Q: What chemical problem does this site pose? The target is a helix-turn-helix domain-containing protein from the Patescibacteria group, and the binder is an antibody Fv.

Target: MSLGDDWPDLLTVKEVAKILRVAPLTVKRWGKRGKLPAIRINSRGDRRYKKEAVLWLLGAQPTEAGQTSNQ

Starting Fv: VH: QVQLVQSGGGLVQPGGSLRVSCAASGFTFSRYWMDWVRQAPGKGFEWVGRSQYKPNDYTTEYAASVRGRFTISRHTSEDLLYLELNTVKTEDTAVYFCAREGVYLLGGQGLADAFTIWGQGTMVTVSS VL: DIQMTQSPSSVSASVGDRVIITCRASQGISSELAWYQQKPGRAPRLLIYDASRLESGVPSRFSGRGSGTEFTLTINSLQPEDFATYYCQQDKSNPFTFGGGTKVEIK

A: The site sets greasy side chains, including W30, W56 and L57, beside the positive charges of R33 and K35. A binder has to cover the former while giving the latter polar company. Every structure and effect described here comes from a computer model's assessment of the complex, not from measurement.

Numbering runs sequentially along each chain. Antibody residues carry VH or VL, and unlabelled residues are the target's. Each mutant is built on and compared with the reference, the best design so far.

Q: VH G110, in CDR-H3, only grazes T26 and W30. Is VH G110Q affinity-enhancing, affinity-reducing or neutral?

A: Neutral, by prediction, so the reference stays. The glutamine just brushes V22 and T26, the pose shifts, and VL K92 gains a backbone hydrogen bond to R33. The added side chain seems to find little to hold.

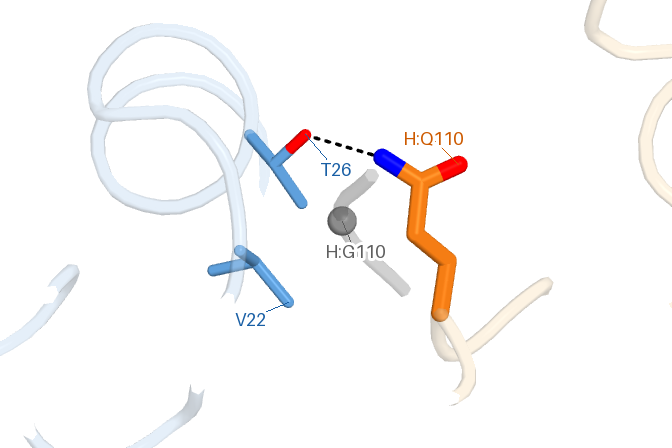
VH G110Q near V22 and T26, with the old binder overlaid on the new pose, the old residue gray, the new one orange and target residues blue. Each close-up shows one of several predicted models, with close polar atoms joined by dashes; the description keeps to bonds found in a majority of the models.

Q: VH E101, in CDR-H3, forms a salt bridge with K35. What does VH E101W do to the strength of the complex?

A: It is predicted to weaken it and is dropped. No reliable pose emerges. Plausibly, a bulky indole is a poor substitute for a compact polar partner beside the lysine.

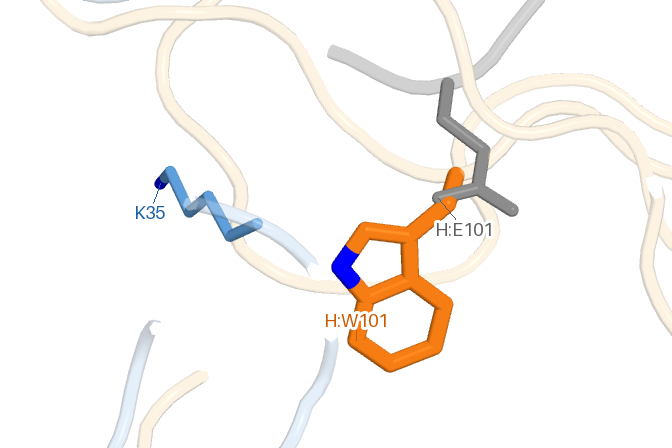
VH E101W with K35.

Q: VH Q52, in CDR-H2, has no consistent contact with the target. Does VH Q52R outperform the reference?

A: Yes, by a large predicted margin, and it becomes the reference. The arginine makes no consistent contact either, but the pose shifts. VH R31 gains a hydrogen bond to the A60 backbone, VH Y53 and VH E101 pack against K35, and VH R50 no longer holds its positive charge close to K35. The benefit appears indirect, perhaps through the way the loop sits.

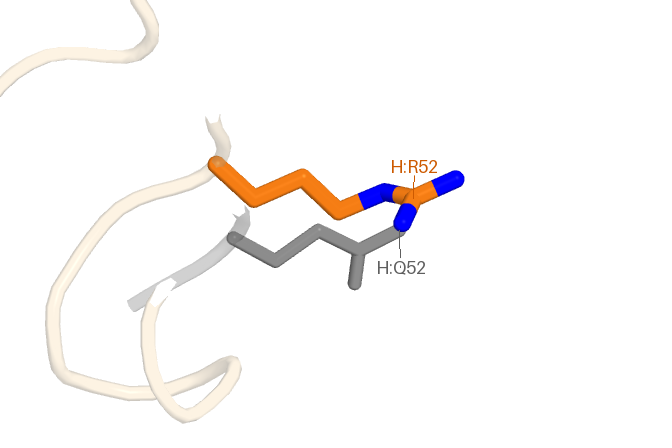
VH Q52R, with no target residue near enough to draw.

Q: In CDR-H2, VH P55 rests on W56. In CDR-H3, VH G102 makes a backbone hydrogen bond to K35, VH V103 touches W30, and VH L106 touches L58 and pairs backbones with L57. How would you categorise VH P55Y+G102E+V103A+L106Q?

A: Strongly affinity-reducing in the prediction, with no dependable pose, so it is discarded. Shrinking the valine and making the leucine polar may cost hydrophobic packing, while replacing glycine may strain the loop. No single replacement can be blamed.

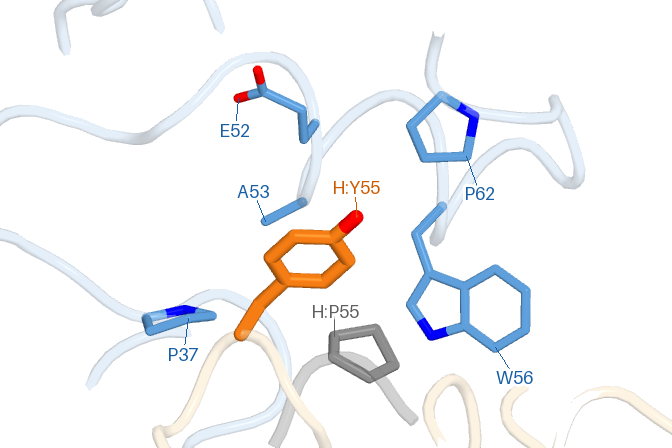
VH P55Y with P37, E52, A53, W56 and P62.

Q: VH L105, in CDR-H3, lies against L20 and L57 and shares a backbone hydrogen bond with L57. How does VH L105F affect the complex?

A: The model expects a weaker complex, and the reference stands. The ring reaches L20, V22 and W30, but both VH F105 and VH L106 lack the earlier backbone bonds to L57. With these neighbouring residues, fitting the ring apparently pulls the loop away from that anchor.

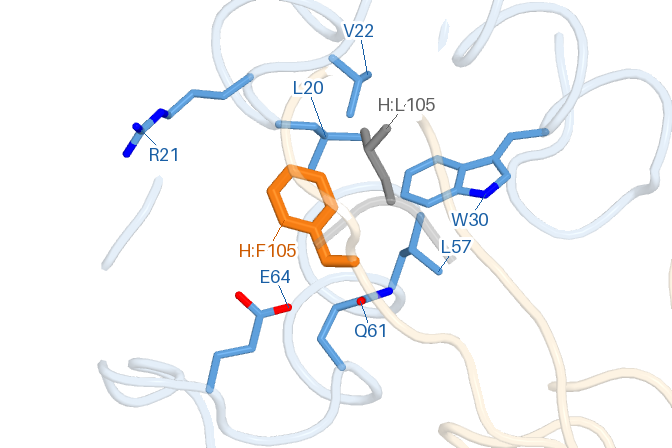
VH L105F among L20, V22, W30, L57 and Q61.

Q: VH R31, in CDR-H1, packs on W56 and G59 and hydrogen-bonds to their backbones and that of A60. VH Y53, in CDR-H2, touches K35 and W56 and bonds to the K35 backbone. VH D113, in CDR-H3, forms salt bridges with R29, R33 and K35, while VL F96, in CDR-L3, touches R33. Does VH R31K+Y53F+D113I with VL F96Y beat the reference?

A: No, it is predicted to fall far short and is set aside. The model cannot place it with confidence. Losing an aspartate that serves a cluster of positive charges is a plausible cause, but the other replacements could contribute.

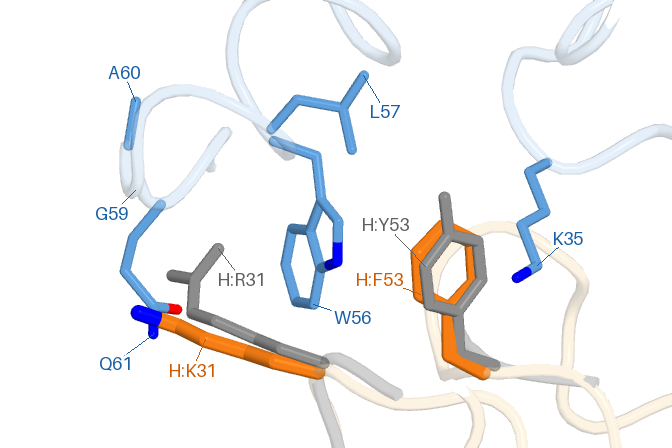
VH R31K and VH Y53F overlaid on the earlier pose, with K35, W56, G59 and A60.

Q: VH K54 and VH P55, in CDR-H2, both lean on W56. VH E101 packs against K35 and forms a salt bridge with it, and VH L105 still holds L20 and L57. Which category fits VH K54E+P55F+E101N+L105F?

A: Affinity-enhancing, as modelled, and all four replacements enter the reference. In a shifted pose, VH F105 nestles among L20, W30, L57, L58, A60 and Q61 and pairs backbones with A60. VH F55 covers P37, E52 and A53, VH N101 hydrogen-bonds to K35, and VH E54 has no lasting contact. Elsewhere, VH T28 reaches the Q71 backbone and VH Y32 meets W56, while VH R31 lets go of G59.

Broader aromatic packing may explain the gain, though the credit belongs to the set. VH L105F was unfavorable alone, so its effect seems to depend on its surroundings.

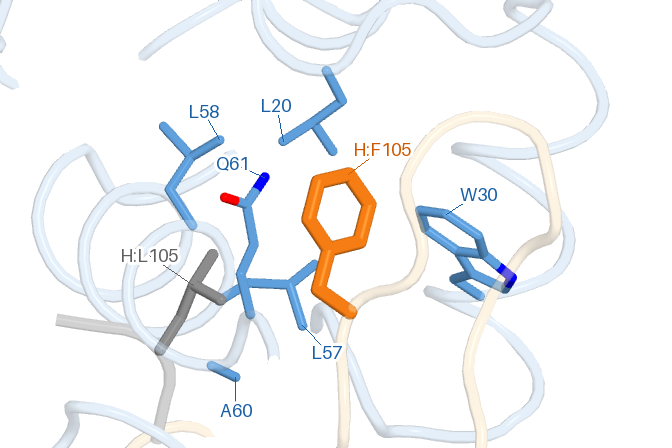
VH L105F with L20, W30, L57, L58, A60 and Q61, the old binder overlaid on the new pose.

Q: VL F96 now has no regular contact with the target. What does VL F96W do to binding strength?

A: Predicted binding weakens sharply, so phenylalanine stays. The tryptophan also makes no regular contact, yet the pose moves. VH T28 leaves Q71 and VH Y32 leaves W56, while VH R31 and VH F55 gain contacts with W56. This position typically lies where VL meets VH, so extra bulk may disturb the support for the loops.

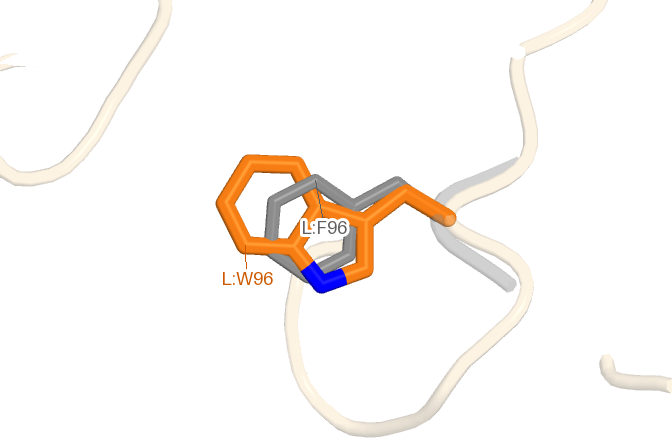
VL F96W, the old binder overlaid on the new pose, with no target residue near enough to draw.

Q: VH R31 packs on W56 and makes a backbone hydrogen bond to it. In CDR-H3, VH R100 has no settled contact, VH V103 touches L57, and VH F105 fills the patch around W30 and L57. Is VH R31V+R100D+V103W+F105L a better binder than the reference?

A: No, the prediction is far worse, and none of it is kept. Without a trustworthy pose, the cause is unresolved. The mutant removes an arginine and a ring from the interface, reverses a charge and adds bulk, and any of these might matter.

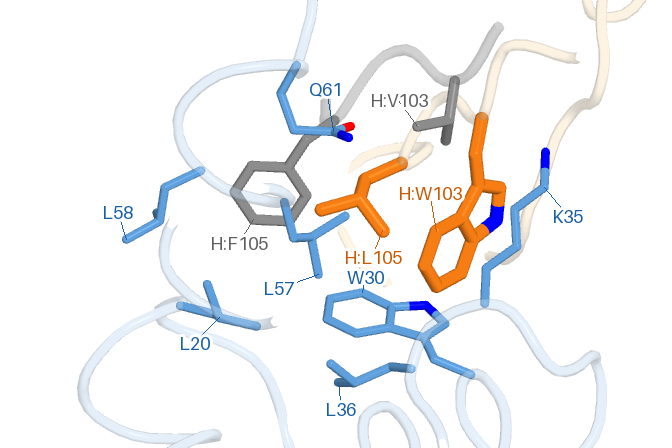
VH F105L and VH V103W with L20, W30, K35, L57, L58 and Q61.

Q: VH Y104, in CDR-H3, lies against P62 and T68 and hydrogen-bonds to the G66 backbone. How do you classify VH Y104T?

A: As heavily affinity-reducing in the model, so tyrosine remains. Threonine keeps no stable contact, and the pose shifts, separating VH T28 from Q71 and VH Y32 from W56 despite new contacts elsewhere. It retains a hydroxyl but probably lacks the reach and flat surface to hold the target's C-terminal loop.

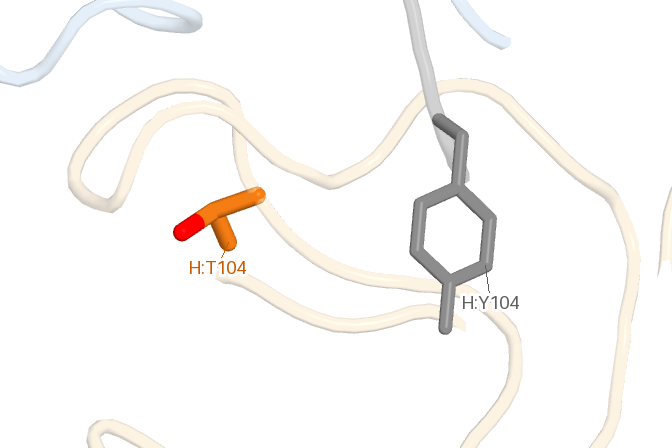
VH Y104T, the old binder overlaid on the new pose, with no target residue near enough to draw.

Q: VH Y53 hydrogen-bonds to the K35 backbone and touches P37. What happens to the complex with VH Y53G?

A: It is predicted to strengthen, and this mutant becomes the reference. Glycine makes no persistent contact, but VH F55 now reaches W56. Meanwhile VH R50 comes close to the like charge of K35, and VL S56 loses a hydrogen bond to the A65 backbone. The contacts alone don't account for the gain, although extra room or flexibility may let VH F55 settle.

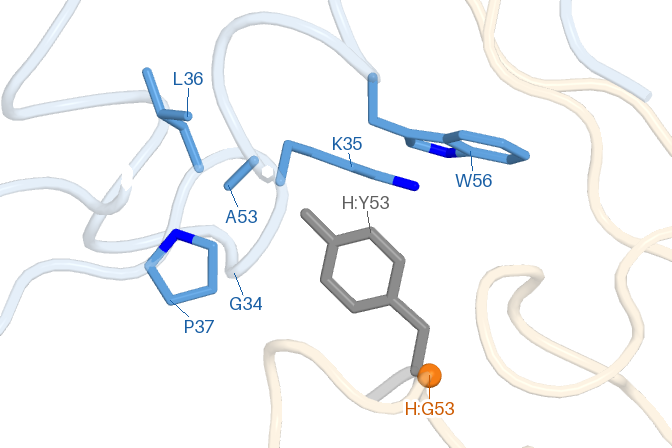
VH Y53G with G34, K35, P37, A53 and W56.

Q: VH F105 still touches L20, W30, L57, L58, A60 and Q61, with a backbone bond to A60. Does VH F105L on its own outperform the reference?

A: No, it is expected to underperform, and the ring is retained. Leucine holds only L57 and Q61, with a backbone bond to Q61. The pose shifts, and although VH V103 gains contacts, VH Y104 loses T68 and VH L106 loses P62. In this background, phenylalanine appears to fill the patch and position its neighbours better.

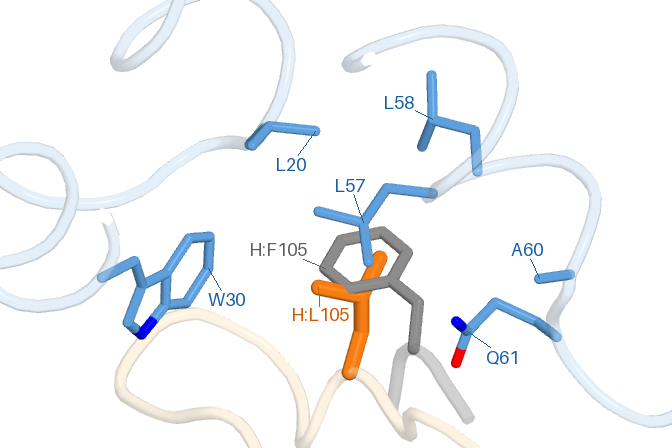
VH F105L with L20, W30, L57, L58, A60 and Q61.

Q: VH L111, in CDR-H3, sits against W30, K35 and L57. Does VH L111W enhance affinity, reduce it or leave it alone?

A: It greatly reduces predicted affinity and is rejected. Tryptophan keeps those partners and adds R33, but VH T28 loses Q71 and VH Y104 loses T68. The larger side chain may prop the interface apart elsewhere.

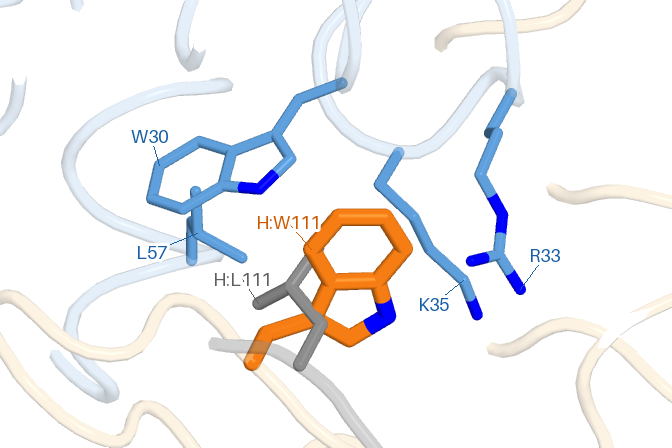
VH L111W with W30, R33, K35 and L57.

Q: VH R31 now forms a salt bridge with E52 and packs on W56. What does VH R31L do to the strength of the complex?

A: It weakens it greatly in the prediction, so arginine stays. Leucine keeps W56 but cannot pair with E52. VH T28 also loses Q71, and a regained bond from VH N101 to K35 does not compensate. The position seems to need arginine's charged tip as well as its greasy stem.

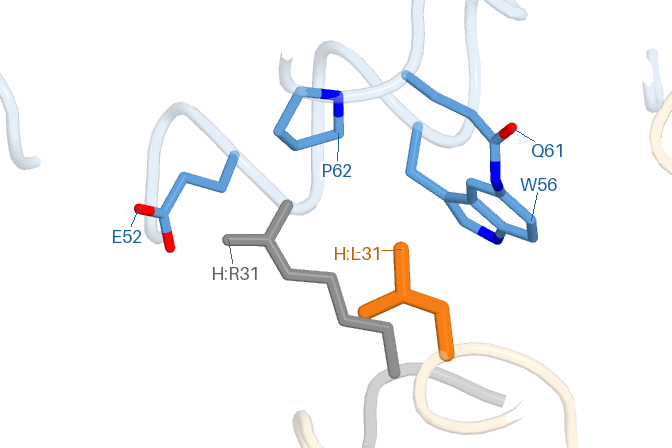
VH R31L with E52, W56, Q61 and P62.

Q: VH L106 rests against P62. Does VH L106I do better than the reference?

A: No, it is computed to do worse and is left out. Isoleucine has no sustained contact, and VH Y104 loses P62 too. Branching nearer the backbone probably changes the side chain's reach or the local shape of the loop.

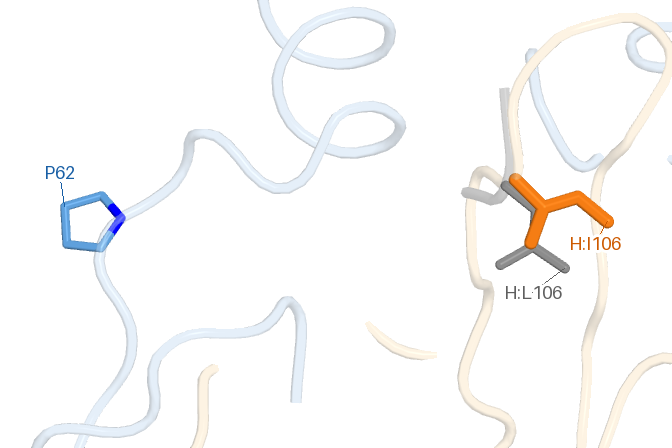
VH L106I with P62.

Q: Which design is best overall?

A: The one carrying VH Q52R+Y53G+K54E+P55F+E101N+L105F, with VL unchanged. It is predicted to bind far better than the start, with a confidently modelled interface.

Final Fv: VH: QVQLVQSGGGLVQPGGSLRVSCAASGFTFSRYWMDWVRQAPGKGFEWVGRSRGEFNDYTTEYAASVRGRFTISRHTSEDLLYLELNTVKTEDTAVYFCARNGVYFLGGQGLADAFTIWGQGTMVTVSS VL: DIQMTQSPSSVSASVGDRVIITCRASQGISSELAWYQQKPGRAPRLLIYDASRLESGVPSRFSGRGSGTEFTLTINSLQPEDFATYYCQQDKSNPFTFGGGTKVEIK

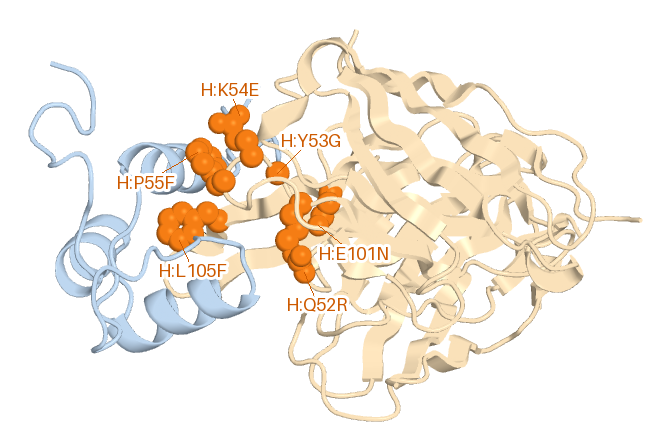
The whole final complex, with the target pale blue, the binder pale orange and side chains that differ from the start as orange spheres.

Q: What does this target want from a binder?

A: The predictions favor a closely fitted hydrophobic CDR-H3: phenylalanine at VH 105 and leucine at VH 111 over W30 and L57, with tyrosine at VH 104 and leucine at VH 106 against P62. That phenylalanine is favored only alongside the accompanying replacements. In CDR-H2, they favor arginine at VH 52 and glycine at VH 53, both apparently acting indirectly. VH F55 covers P37 and W56, though its contribution is never isolated.

Around this core, the models favor arginine at VH 31 for E52 and W56. They also pair VH D113 with K35 and VL E32 with R33, although neither acid is tested alone.

They argue against tryptophan at VH 101, VH 111 or VL 96, against trimming VH Y104 or stripping the charge from VH R31, and against isoleucine at VH 106. An added contact is a poor guide if it costs contacts elsewhere.